Engineer: The target is a lipoate–protein ligase from Chloroflexota, or possibly one domain of it: MQTKTGILNADYKVAGGKLLRVIVSLGAEDEHRIIRSISINGDFFMHPEEAIEALEQALTGVVFQEYDVEQAVDRFFAGDVEVIGAGPLDIVHVIMHAGETPNKS

The starting binder is an antibody Fv, with each chain numbered sequentially: VH: EVQLQQSGTVLARPGASVKMSCKASGYDSNLRAIHWVKQRPGQGLEWIGTIILESGDTSYNQKFKGKAKLTAVTSASTAYMEVSSLTNEDSAVYYCTRRAGLGGQALAYWGQGTSVTVSS VL: DVLMTQTPLSLPVSLGDQASISCRSSQSHGGLITRYRLEWYLQKPGQSPKLLIYKGSNRVSGVPDRFSGSGSGTDFTLKISRVEAEDLGVYYCFQSYQGYTFGGGTKLEIK

What does the site look like?

Analyst: It spans a helical stretch of the target from Glu70 to Ala78, a loop around Asp80, a strand carrying Glu82 and Ile84, and a helix with Leu89 and Asp90. Phe45 and His47 lie on another strand. All structures and outcomes here are computed predictions, not assay measurements.

Engineer: What happens with heavy-chain R99K and light-chain Q98N?

Analyst: Arg99, in CDR-H3, forms a salt bridge with target Glu82 and hydrogen-bonds to the Val81 backbone. Gln98, in CDR-L3, rests on target Leu89 and hydrogen-bonds to Asp90. The variant is a poorer predicted binder than the start. Lys99 and Asn98 still touch Glu82 and Leu89 respectively, but losing the polar bonds probably costs them.

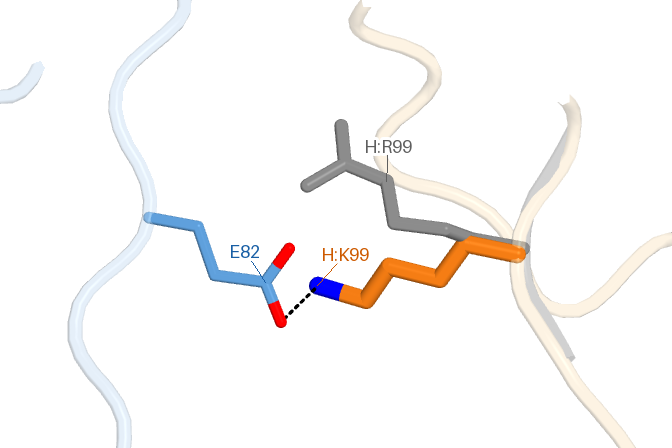
Heavy-chain R99K by target Glu82, with the old binder laid onto the new pose, the old side chain gray, the new one orange and the target blue. Throughout, dashed lines are the polar contacts of just the one model drawn; a bond that most other predictions lack is treated as absent in the text.

Engineer: How about heavy-chain G104L with light-chain G30H and Q98W?

Analyst: Gly104 grazes target Phe77 and Ala78, Gly30 grazes Glu70, and Gln98 bonds to Asp90. This is a far poorer predicted binder, with no reliable pose. Three larger side chains may crowd the interface, though none can be singled out.

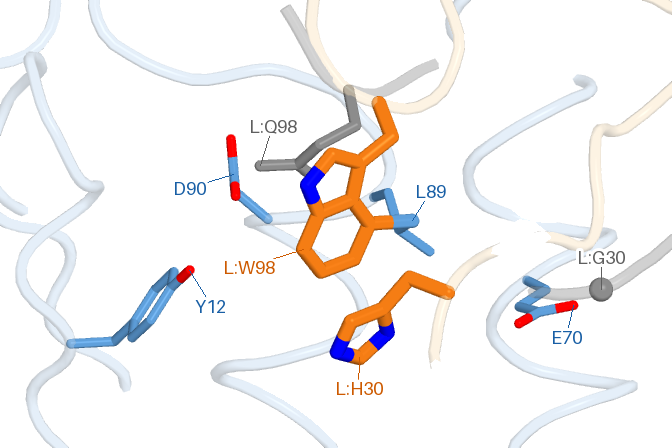
Light-chain Q98W and G30H with target Tyr12, Glu70, Leu89 and Asp90.

Engineer: And heavy-chain G103F with G104V?

Analyst: Both CDR-H3 glycines lie lightly against target Ala78. Replacing them gives a poorer predicted binder whose placement is uncertain. The loop may need glycine's small size or backbone freedom.

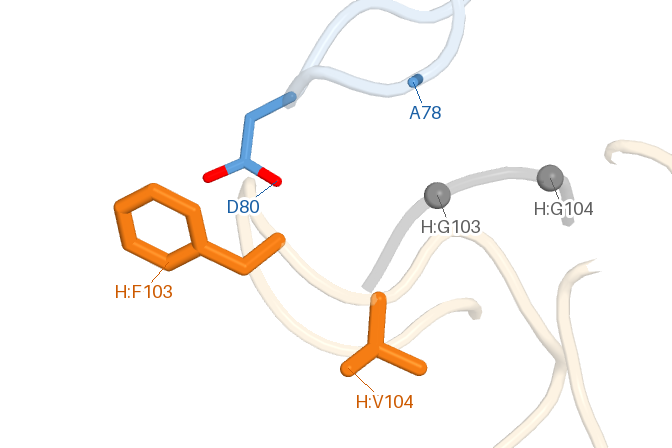
Heavy-chain G103F and G104V laid onto the earlier design's pose, near target Ala78 and Asp80.

Engineer: What about heavy-chain L31S with R99K?

Analyst: Leu31, in CDR-H1, only brushes target Glu82, the salt-bridge partner of Arg99. The pair makes a better predicted binder and becomes the running best. Ser31 skims target His47 and Glu82, while Lys99 bridges to Asp80. Heavy-chain Asn30 also meets Asp80, and light-chain Thr34 replaces Ile33 against target Asp74. A smaller residue 31 may let the loops settle differently. Since R99K also appears in a poorer variant, its value seems to depend on context.

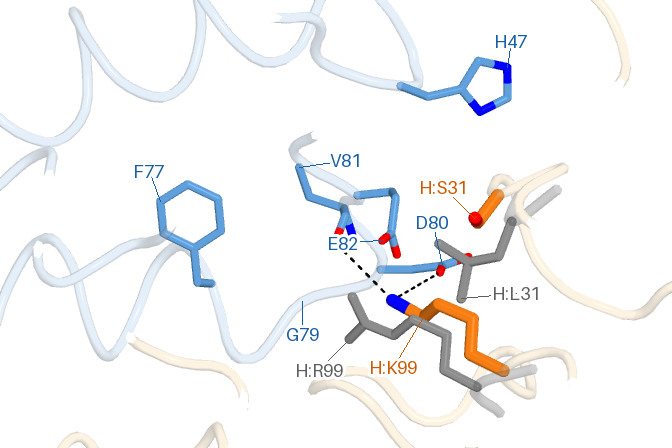
Heavy-chain R99K and L31S with target His47, Phe77 and Gly79 through Glu82.

Engineer: From there, what do heavy-chain S31T and light-chain G30P do?

Analyst: Ser31 has its faint contacts with target His47 and Glu82, and Gly30 has no lasting partner. The result is a poorer predicted binder than the running best. Thr31 packs against His47 and heavy-chain Arg32 bridges to target Asp80, but heavy-chain Gly104 loses a backbone hydrogen bond to target Ala78, among other shifts. Pro30 hardly reaches target Glu70 and may stiffen CDR-L1 unhelpfully.

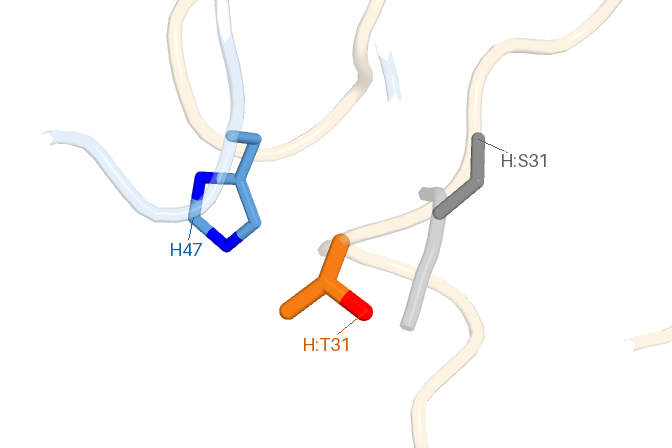
Heavy-chain S31T by target His47, with the old binder laid onto the new pose.

Engineer: Suppose we take heavy-chain S31L and A100G with light-chain T34N.

Analyst: Ser31 sits near target His47 and Glu82, Ala100 brushes Asp80, and Thr34 leans on Asp74. That combination is a much poorer predicted binder, lacking a dependable pose. Restoring leucine may undo the earlier gain, but a looser CDR-H3 or the loss of Thr34 could also be responsible.

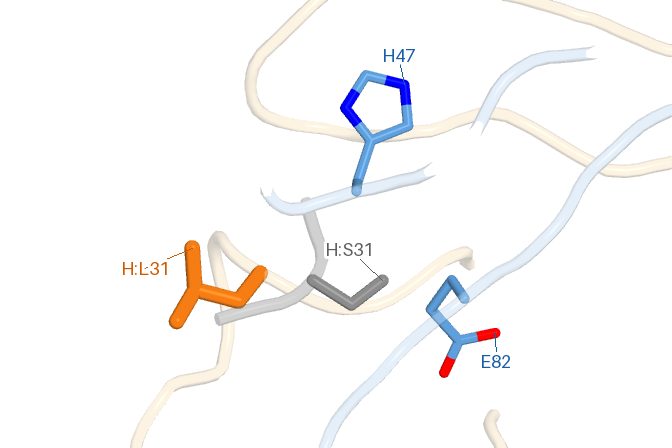
Heavy-chain S31L with target His47 and Glu82.

Engineer: What of heavy-chain A33E and light-chain R35K?

Analyst: Ala33 lies just within reach of target Glu82, while Arg35 makes no regular contact. A far poorer predicted binder results, and no pose is trustworthy. Placing a carboxylate beside Glu82 plausibly causes repulsion.

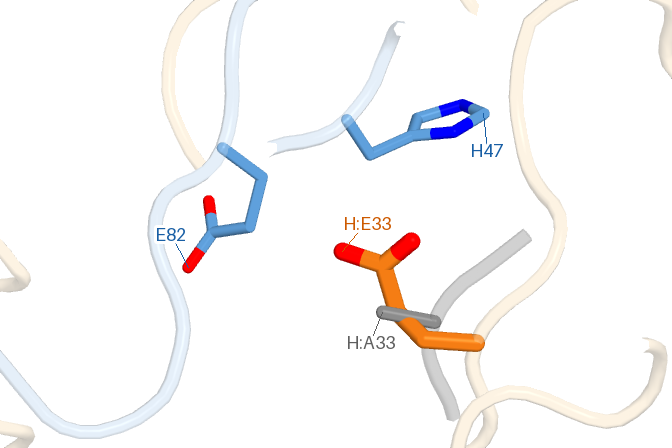
Heavy-chain A33E with target His47 and Glu82.

Engineer: How do heavy-chain N30T and Q105G fare with light-chain Q98S?

Analyst: Asn30 rests on target Asp80, Gln105 grazes Glu82, and Gln98 engages Leu89 and Asp90. Together they yield a much poorer predicted binder. Ser98 keeps both contacts, including the hydrogen bond, but Thr30 and Gly105 lose touch with the target. The bridge from heavy-chain Lys99 to Asp80 also goes, so the trouble probably lies on the heavy-chain side.

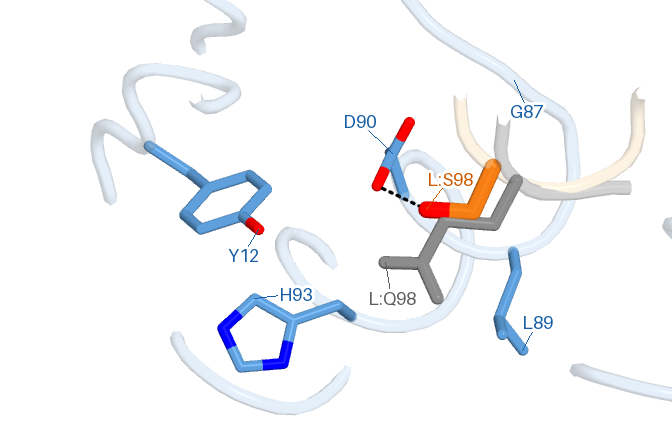
Light-chain Q98S with target Tyr12, Gly87, Leu89, Asp90 and His93.

Engineer: And light-chain Y36R with Q98D?

Analyst: Tyr36 lies against target Asp74 and Ala78, and Gln98 bonds to Asp90. This variant is a far poorer predicted binder that finds no convincing pose. Asp98 would face a like charge at Asp90, and Arg36 gives up aromatic packing close to target Arg75. Either could hurt.

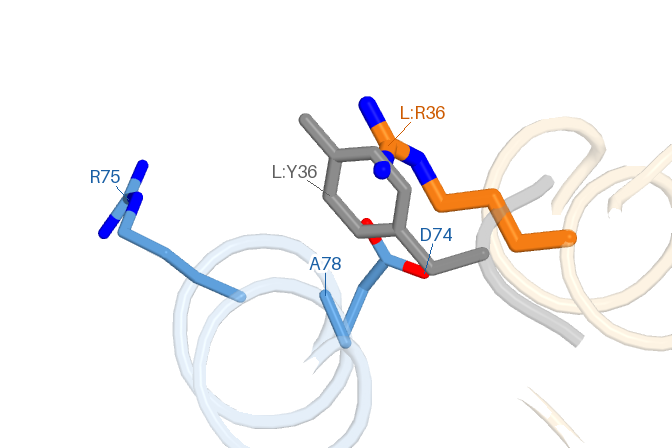
Light-chain Y36R with target Asp74, Arg75 and Ala78.

Engineer: What comes of heavy-chain I52N and light-chain G31A?

Analyst: Ile52, in CDR-H2, packs against target Phe45 and Ile84, while Gly31 has no steady partner. They give a poorer predicted binder. Asn52 keeps the same neighbors, and Ala31 just reaches target Glu70. A polar amide probably suits that hydrophobic patch less well than isoleucine.

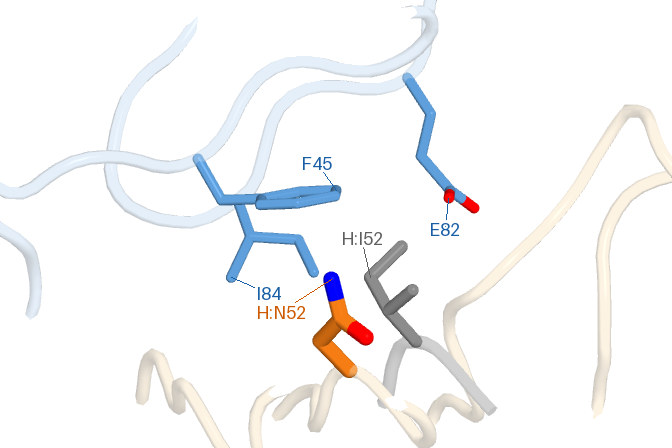
Heavy-chain I52N with target Phe45, Glu82 and Ile84.

Engineer: What about R32L, H35L and D57I, all heavy-chain?

Analyst: Arg32 rests on target His47, His35 grazes Glu82, and Asp57 has no consistent contact in the running best. With these, the design is a much poorer predicted binder. Ile57 gains packing on target Phe45, but Leu32 scarcely touches His47 and Leu35 loses contact. Removing a positive charge and a polar group near the acidic patch likely outweighs the gain.

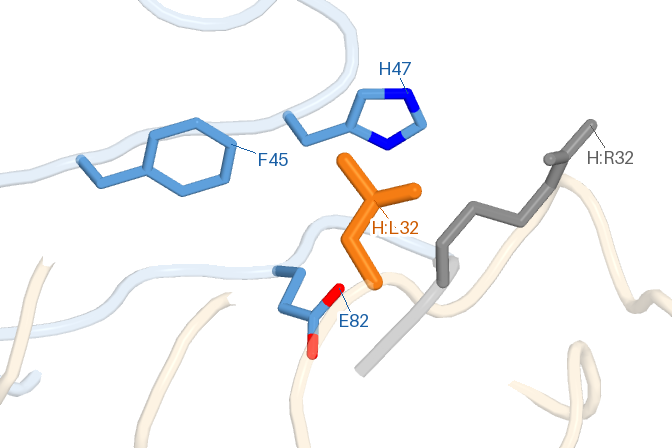
Heavy-chain R32L with target Phe45, His47 and Glu82.

Engineer: And heavy-chain S29R with T58L?

Analyst: Ser29 makes no lasting contact, and Thr58 brushes target Lys18. The variant is a poorer predicted binder. Arg29 finds no partner, and Leu58 only skims Lys18 and Ile84. Heavy-chain Thr50 comes off target Ile84 and Ile52 trades Phe45 for His47, which suggests disturbed hydrophobic packing.

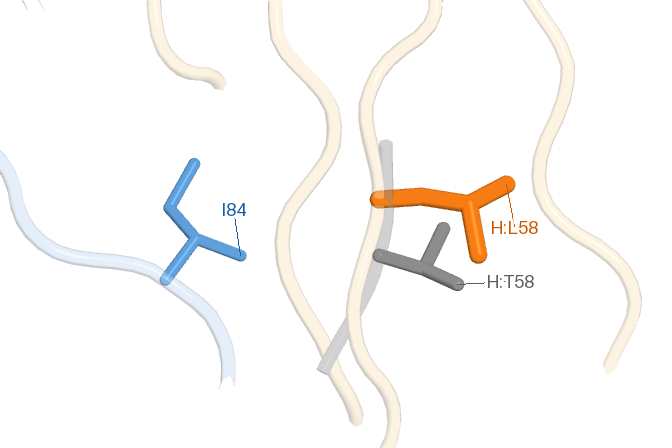
Heavy-chain T58L with target Ile84.

Engineer: How about heavy-chain N30L and S55R with light-chain G31R?

Analyst: Of the old residues, only Asn30 has a steady contact, with target Asp80. These substitutions make a poorer predicted binder. Arg55 packs against target Phe45 and Arg31 hydrogen-bonds to His93, while Leu30 only grazes His47 and Asp80. Leucine may suit that acidic neighborhood badly, but the contacts don't clearly explain the result.

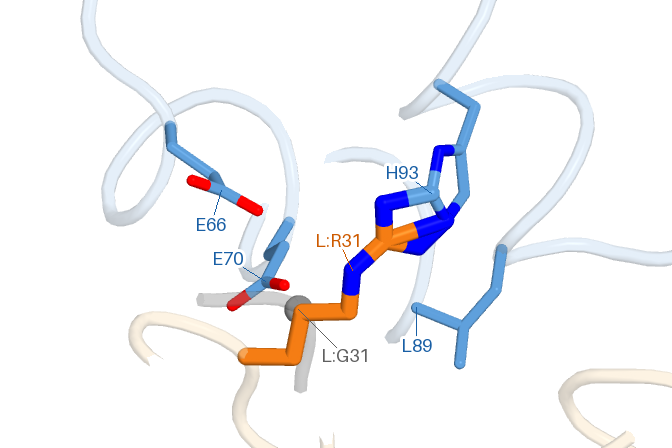
Light-chain G31R with target Glu66, Glu70, Leu89 and His93.

Engineer: What happens with heavy-chain S31T and S59A plus light-chain L32R?

Analyst: Ser31 skims target His47 and Glu82, Ser59 skims Ile84 and Gly85, and Leu32, in CDR-L1, hardly touches Glu70. This is a far better predicted binder and becomes the running best. Light-chain Arg32 forms salt bridges with target Glu70 and Asp74, Thr31 packs on His47, and Ala59 keeps serine's light contacts. Heavy-chain Arg32 moves from His47 to bridge target Asp80 and Glu82, while heavy-chain Asn30 leaves Asp80. Charge pairing at both acidic patches is the likely reason, though no substitution is isolated and S31T also appears in a poorer variant.

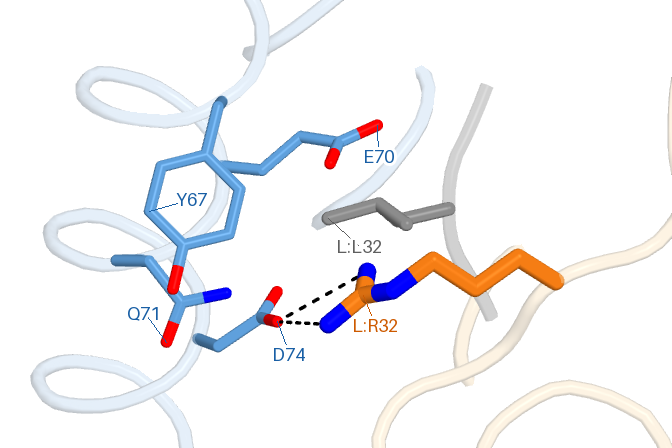
Light-chain L32R with target Tyr67, Glu70, Gln71 and Asp74.

Engineer: And light-chain R32N with Q98F?

Analyst: Arg32 bridges target Glu70 and Asp74, and Gln98 bonds to Asp90 beside Leu89. Against the running best, it is a far poorer predicted binder. Asn32 loses contact, and Phe98 packs on Leu89 and Asp90 without the hydrogen bond. Heavy-chain His35 and Gln105 gain hydrogen bonds to target Glu82, but heavy-chain Arg32 loses its bridge there. The lost charge pairs probably matter, though Phe98 may share the blame.

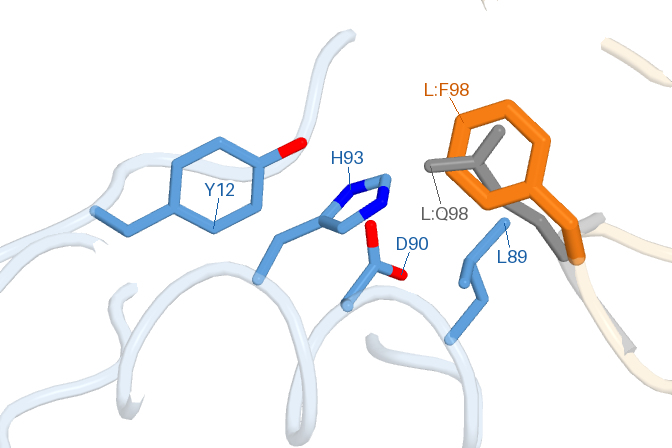
Light-chain Q98F with target Tyr12, Leu89, Asp90 and His93.

Engineer: Which design is best overall?

Analyst: The one carrying heavy-chain L31T, S59A and R99K with light-chain L32R. It is a far better predicted binder than the start, with a confidently modelled interface: VH: EVQLQQSGTVLARPGASVKMSCKASGYDSNTRAIHWVKQRPGQGLEWIGTIILESGDTAYNQKFKGKAKLTAVTSASTAYMEVSSLTNEDSAVYYCTRKAGLGGQALAYWGQGTSVTVSS VL: DVLMTQTPLSLPVSLGDQASISCRSSQSHGGRITRYRLEWYLQKPGQSPKLLIYKGSNRVSGVPDRFSGSGSGTDFTLKISRVEAEDLGVYYCFQSYQGYTFGGGTKLEIK

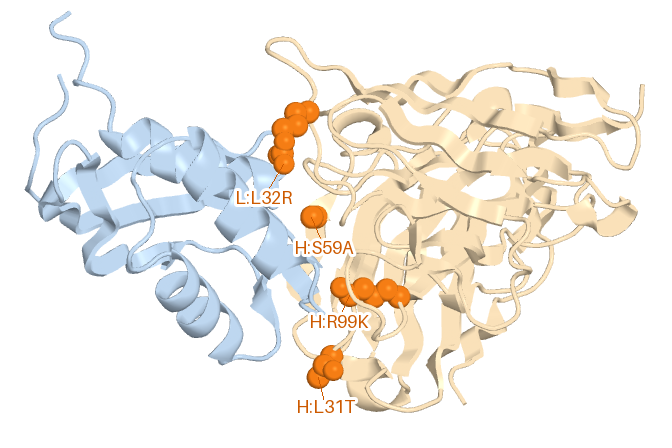
The final complex, with the target pale blue, the binder pale orange and side chains that differ from the start as orange spheres.

Engineer: So what does this target want from a binder?

Analyst: The predictions favor well-placed positive charges at its acidic patches: light-chain Arg32 against target Glu70 and Asp74, and heavy-chain Arg32 and Lys99 around target Asp80 and Glu82. They favor hydrophobic packing from heavy-chain Ile52 on target Phe45 and Ile84, and a modest side chain such as heavy-chain Thr31 by target His47.

Light-chain Tyr36 and Tyr97 supply aromatic packing on the target's helices, and light-chain Gln98 offers a hydrogen bond to target Asp90. Heavy-chain Gly104 and light-chain Arg37 and Tyr100 bond to the target's backbone.

The predictions disfavor acidic side chains facing target Glu82 or Asp90, bulk in place of the heavy-chain glycines at 103 and 104, and trading polar partners of the acidic patches for hydrophobic ones. Extra arginines placed elsewhere bring no predicted gain in these variants. Because the substitutions come in groups, each single-position preference remains an inference.